Client: What surface of the target, a DUF4327 family protein from Oscillatoriales, does this nanobody cover?

Target: MTQQVIHPMVKMQRQVRSLVESNLIKPSDSLWKIALLYGDEWPHWKKELLEFGFTTQDPISDLLAVEAWEEE

Starting nanobody: QVQLQESGGGLVQAGGSLRLSCAASGNISNIASMGWYRQAPGKERELVASIFSSGTTDYADSVKGRFTISRDNAKNTVYLQMNSLKPEDTAVYYCAAAERYRLPSSGGRIRVRKYWGQGTQVTVSS

Co-folded model of the target and the binder:
């Protein structure tokens, strides 16, 4: 399969980056802060973060620094 | 590259126990976490347990108190101790690893990569 479909985590990064740029959250905040963004969808997105090795206590800046989301 | 080898699956009666093992090999210096996922027929793959390089663990609600994830750093192996097994635990169990590293050419940006094992069948009979 080609990799032409945008990875779902890129969508999350864009949403989170927008909140940082609007000064609603800081890059130094824990990923827990984005739970309110997703509401009932948070369990799904938390699972995605865990699959890629993030804890909810990791800083938002670590999420925003990812340039590629790869799966083997 | 990272290779993952699962073992320990099999057939067990309800109430019984199994221990799954997942040995990691290859270029393992950048592994941020390892974990276990499972997929039953007709269902989505779900997280069972994760262990991070910090030692932090996370568990699915359905297995809390029954399953324990642990790591032997000398063997680069994670284990899933499964106790009080139920028929609904029947699934293919996959080991997974998450790699996080910086690319030299990217100015310090990072890449994350997810690796999967081939899976091991766990069947819990009544």
């Amino acid at each position: 399969m080609t990799q032409q479909v945008i990875h779902p985590m890129v969508k999350m990064q864009r949403q989170v980056r927008s909140l940082v740029e609007s000064n609603l959250i800081k890059p130094s905040d824990s990923l827990w802060k984005i739970a309110l963004l997703y509401g009932d969808e948070w369990p799904h997105w938390k699972k995605e973060l865990l699959e890629f090795g993030f804890t909810t206590q990791d800083p938002i800046s670590d999420l925003l620094a990812v340039e590629a989301w790869e799966e083997e | 590259q990272v290779q993952l080898q699962e073992s320990g699956g099999g057939l067990v009666q309800a109430g019984g126990s199994l221990r799954l093992s997942c040995a990691a090999s290859g270029n393992i210096s950048n592994i941020a976490s390892m974990g276990w996922y499972r997929q039953a027929p007709g269902k989505e793959r779900e997280l069972v347990a994760s262990i991070f390089s910090s030692g932090t663990t996370d568990y699915a609600d359905s297995v809390k108190g029954r399953f324990t994830i642990s790591r032997d750093n000398a063997k680069n192996t994670v284990y899933l101790q499964m106790n009080s097994l139920k028929p609904e635990d029947t699934a293919v169990y996959y080991c997974a690893a998450a790699e996080r590293y910086r690319l030299p050419s990217s100015g310090g940006r990072i890449r994350v990569r997810k690796y999967w094992g081939q899976g091991t069948q766990v069947t819990v009979s009544s």

Consultant: It covers a helix end and loop, Leu50 to Thr55, and the acidic tail, Ala65 to Glu72, whose backbone pairs with CDR3. Numbering is sequential along each chain, not by an antibody scheme. Structures and binding outcomes alike are computed, with nothing measured.

Client: What does R113Q in CDR3 do?

Consultant: It is a large predicted loss. Binder Arg113 forms salt bridges with target Glu70 and Glu72, and with glutamine the nanobody has no reliable placement. The acidic tail probably needs the positive charge.

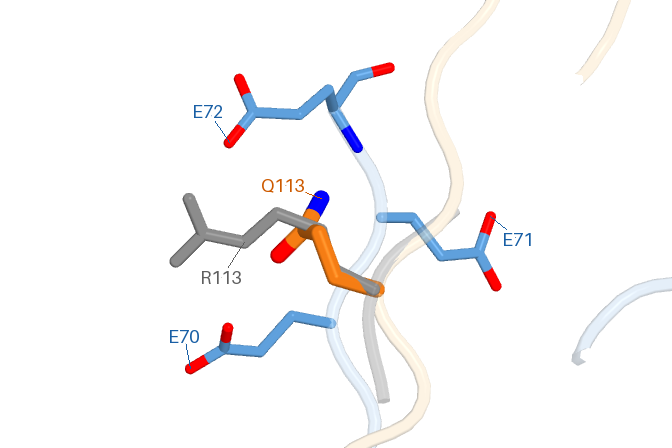
R113Q laid onto the earlier pose by target Glu70, Glu71 and Glu72, with the old side chain gray, the new orange and target residues blue. The close-ups each come from a single predicted structure, whose polar contacts are dashed; the text counts only contacts that most of the models share.

Client: And V112M, next door?

Consultant: Predicted binding is sharply reduced. Binder Val112 nestles among target Phe52, Phe54, Val66 and Trp69, while its backbone hydrogen-bonds to Ala68 and Glu70. The mutant has no dependable docking, perhaps because methionine is too long for this hydrophobic pocket.

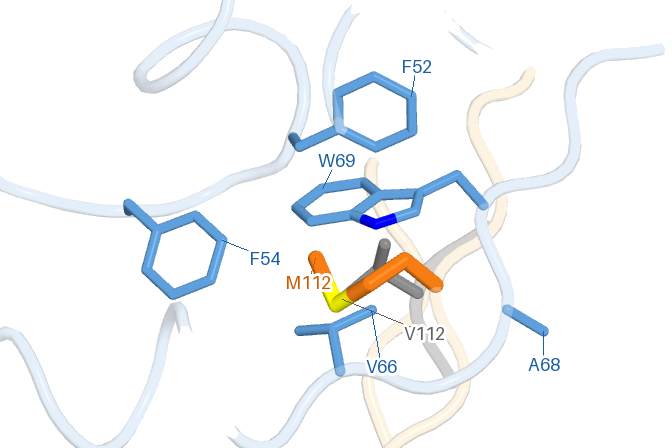
V112M with target Phe52, Phe54, Val66, Ala68 and Trp69.

Client: How does L103P fare?

Consultant: Predicted binding is essentially unchanged. Binder Leu103, in CDR3, only grazes target Glu67, so little seems lost when proline makes no lasting contact. The starting design remains the current lead.

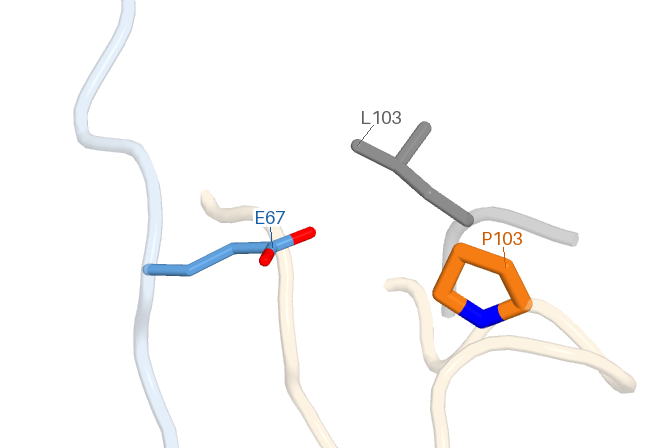
L103P with target Glu67.

Client: What about M34V/S105D, in CDR1 and CDR3?

Consultant: This mutant is a better predicted binder and becomes the current lead. Neither position steadily touches the target before or after, so contacts do not explain the gain, and neither substitution can be credited alone.

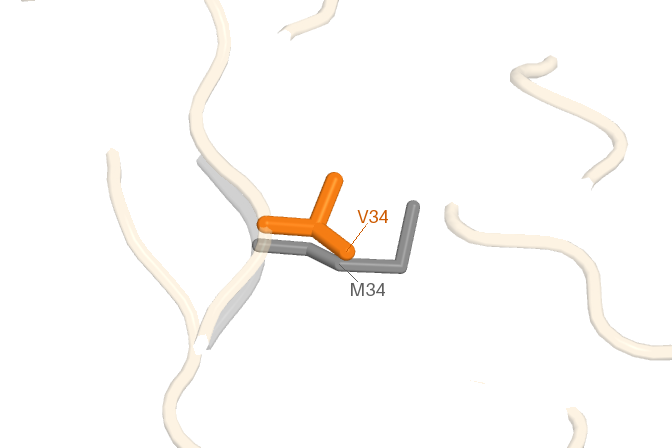
M34V, with no target residue close enough to draw.

Client: What happens with F52Y/L103D?

Consultant: It is a predicted loss. Binder Phe52, in CDR2, rests against target Leu50, Gly53, Phe54 and Thr55. Tyrosine adds a hydrogen bond to the Phe54 backbone but lets go of Leu50, while binder Asp103 gives up leucine's contact with target Glu67. Either substitution could be responsible.

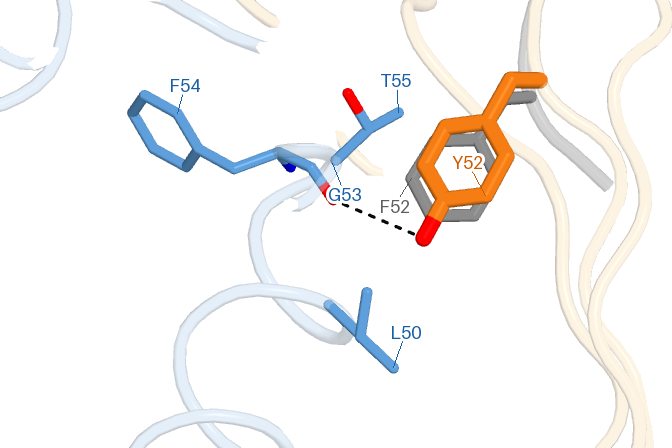
F52Y with target Leu50, Gly53, Phe54 and Thr55.

Client: And R111S in CDR3?

Consultant: Predicted binding is reduced. In the current lead, binder Arg111 just brushes target Ala68 and Glu70, and serine makes no steady contact. So slight a touch explains little, but a positive charge near the acidic tail may help at a distance.

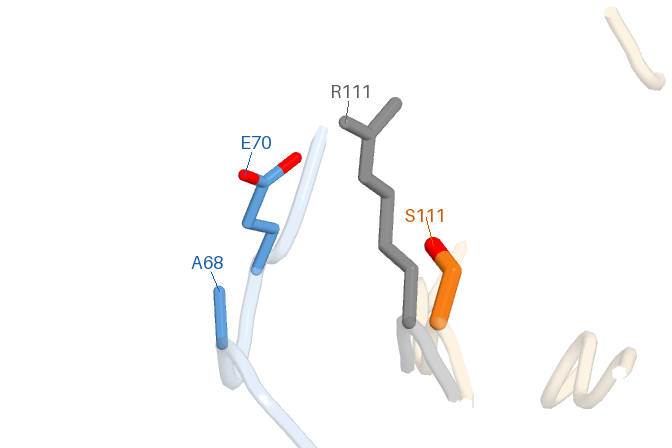
R111S with target Ala68 and Glu70.

Client: How about D58Y in CDR2?

Consultant: It is a predicted gain, and joins the current lead. Binder residue 58 lies against target Leu50 before and after, but an aromatic ring probably suits leucine better than a carboxylate does. Binder Lys114 also gains packing against target Glu51.

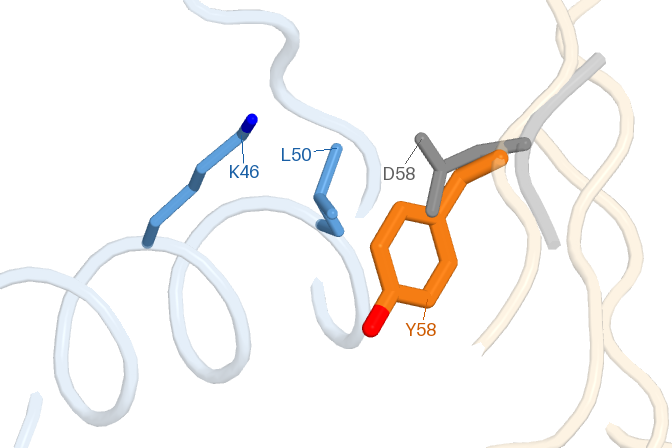
D58Y with target Lys46 and Leu50.

Client: What does R113L give?

Consultant: A far poorer predicted binder. Leucine cannot form arginine's salt bridges to target Glu70 and Glu72, and no trustworthy binding arrangement emerges. Polar and hydrophobic replacements both fare badly, which points to charge.

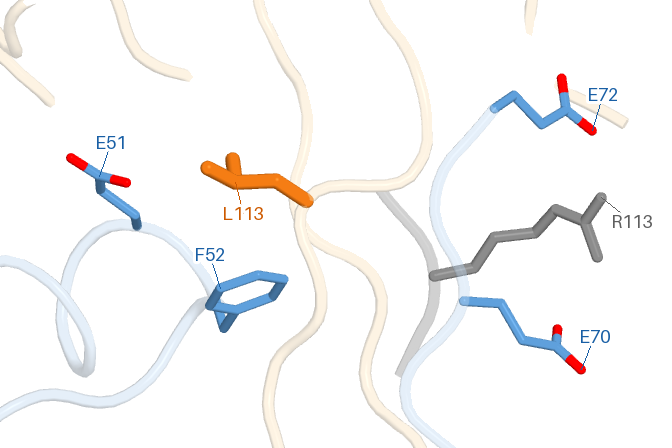
R113L laid onto the earlier pose, with target Glu51, Phe52, Glu70 and Glu72.

Client: And T56S/V112A?

Consultant: The predicted loss is large. Binder residue 56, in CDR2, has no stable contact either way. Binder Ala112 keeps the backbone pairing but no longer reaches target Phe54, and binder Arg100 and Arg102 lose their salt bridges to target Asp62. An underfilled pocket is plausible, though V112A is not isolated here.

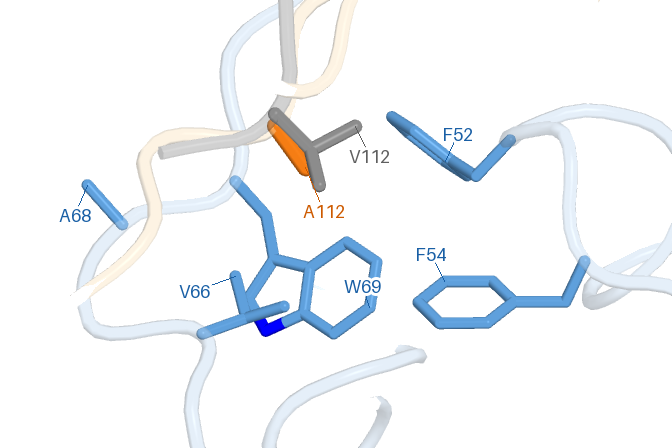
V112A with target Phe52, Phe54, Val66, Ala68 and Trp69.

Client: Where does F52Y/R100M come out?

Consultant: It is a poorer predicted binder. Binder Arg100, in CDR3, hydrogen-bonds to the target's Gly53 backbone and pairs with its Asp58 and Asp62, whereas methionine merely lies against Gly53 and Phe54. Binder Tyr52 gains a hydrogen bond to the target's Leu50 backbone but leaves Phe54. The two effects cannot be separated.

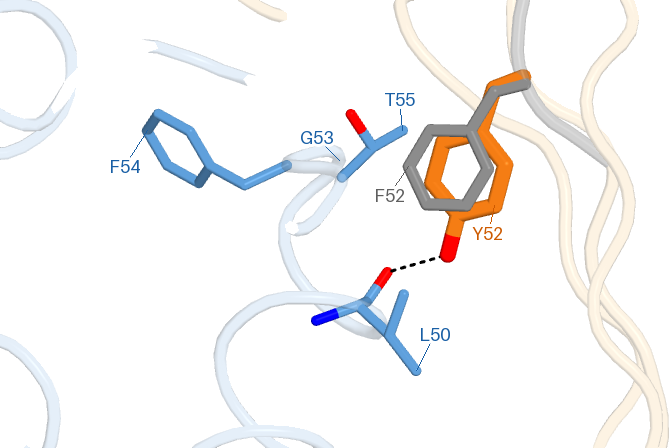
F52Y with target Leu50, Gly53, Phe54 and Thr55.

Client: What about F52L?

Consultant: Predicted binding is greatly reduced. Binder Leu52 still meets target Leu50 and Gly53 but loses Phe54 and Thr55. New hydrogen bonds from binder Ser33 and Tyr37 to target Glu51 do not make up for it. The loop seems to need phenylalanine's broad, flat face.

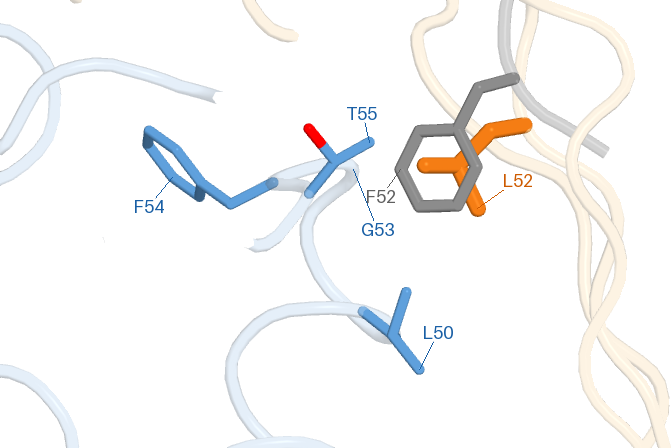
F52L with target Leu50, Gly53, Phe54 and Thr55.

Client: And A98V in CDR3?

Consultant: Predicted binding is improved, so the current lead takes this substitution. Binder Ala98 touches target Phe52, and valine reaches Gly53 too, perhaps filling spare room. The gain comes even though binder Val112 loses target Phe52 and Phe54, and binder Ala32 loses Gly53.

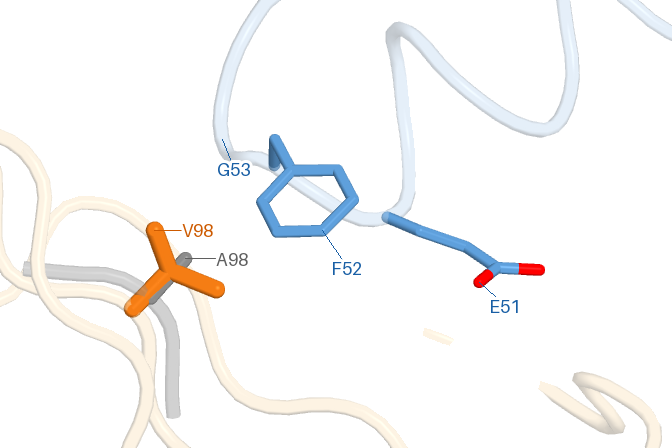
A98V with target Glu51, Phe52 and Gly53.

Client: What is the effect of I110S?

Consultant: Predicted binding stays about level, and the current lead stands. Serine drops binder Ile110's packing against target Asp62, Ala65 and Val66 but keeps the backbone hydrogen bonds to Ala65 and Glu67, which may matter more. The salt bridges from binder Arg100 and Arg102 also vanish, so they appear dispensable here.

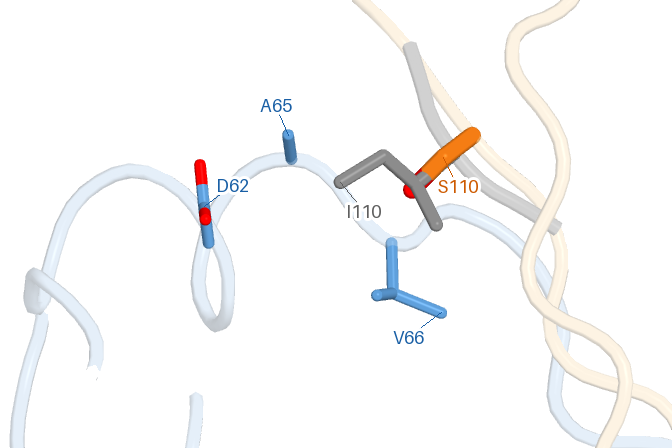
I110S with target Asp62, Ala65 and Val66.

Client: And L103D by itself?

Consultant: Predicted binding hardly moves, so it is not kept. Aspartate loses only a faint touch on target Glu67. This suggests that tyrosine caused the F52Y/L103D loss, although the current lead has changed since.

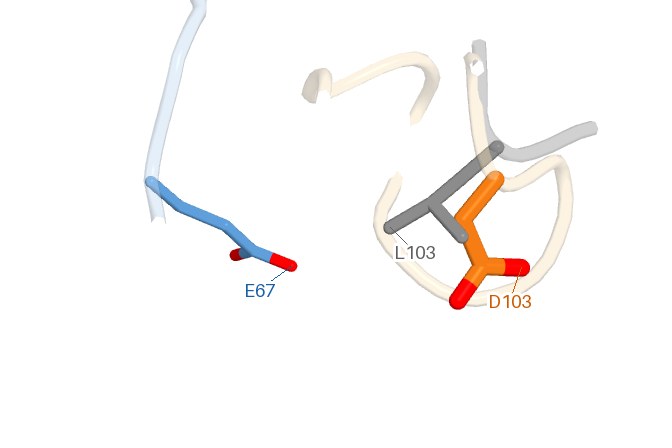
L103D with target Glu67.

Client: How does Y58W compare?

Consultant: It is a comparable predicted binder, and tyrosine stays. Tryptophan keeps target Leu50 and also reaches Lys47, with no evident benefit. Either ring seems to cover the leucine adequately.

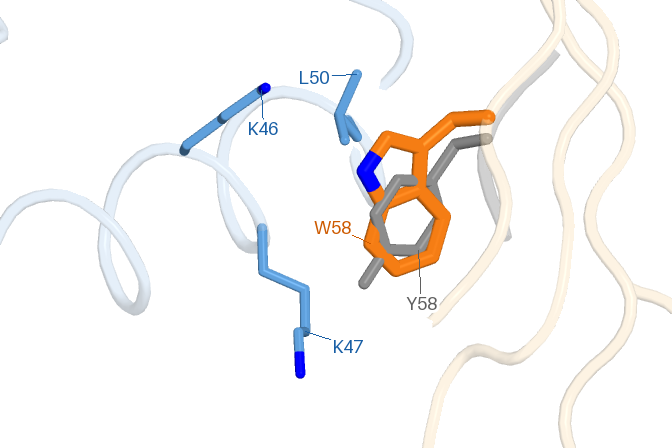
Y58W with target Lys46, Lys47 and Leu50.

Client: And Y58R?

Consultant: That is a predicted loss. Arginine still touches target Leu50, so the contacts alone do not explain it. A flexible, charged chain may cover leucine less well than a ring, and nearby target Lys47 could repel it.

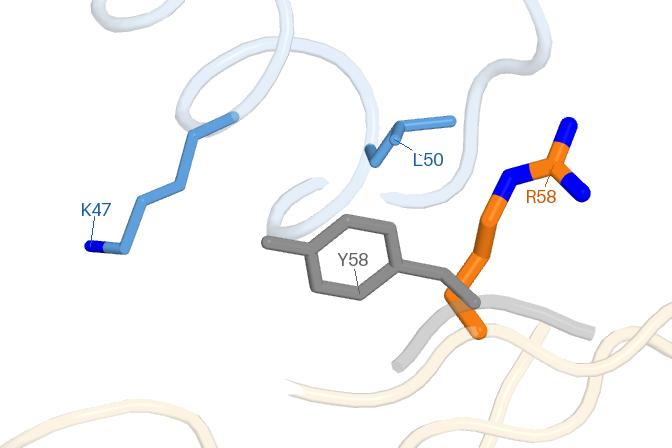
Y58R with target Lys47 and Leu50.

Client: Which design is best overall?

Consultant: The one carrying M34V/D58Y/A98V/S105D, a far better predicted binder than the start, with a confidently modelled interface.

Its sequence: QVQLQESGGGLVQAGGSLRLSCAASGNISNIASVGWYRQAPGKERELVASIFSSGTTYYADSVKGRFTISRDNAKNTVYLQMNSLKPEDTAVYYCAAVERYRLPDSGGRIRVRKYWGQGTQVTVSS

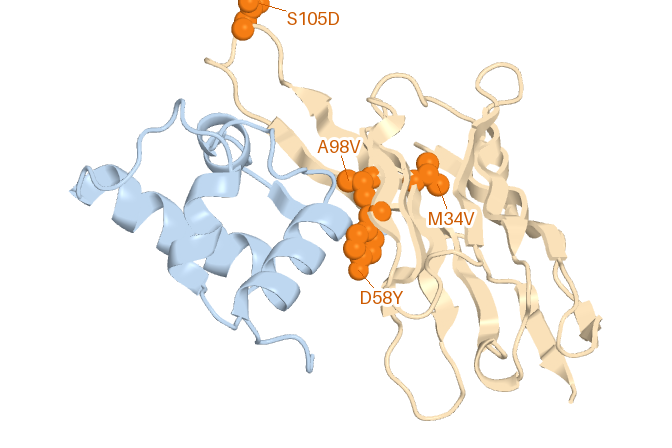
The final complex, target pale blue and binder pale orange, with side chains that differ from the start as orange spheres.

Client: So what does this target want from a binder?

Consultant: The predictions favor a CDR3 that pairs backbone to backbone with the target's tail, through binder positions 110, 112 and 114, and offers positive charge to its glutamates. Arginine matters greatly at binder position 113 and also helps at 111. At 112, compact valine suits the hydrophobic pocket.

Over the target's helix end and loop, they favor phenylalanine at binder position 52, an aromatic ring at 58 against target Leu50, and valine at 98 against target Phe52 and Gly53. Binder Val34 and Asp105 are supported only as a pair, while positions 103 and 110 tolerate the substitutions tried.

They argue against a neutral residue at binder position 113, serine at 111, methionine and probably alanine at 112, leucine and probably tyrosine at 52, and aspartate or arginine at 58.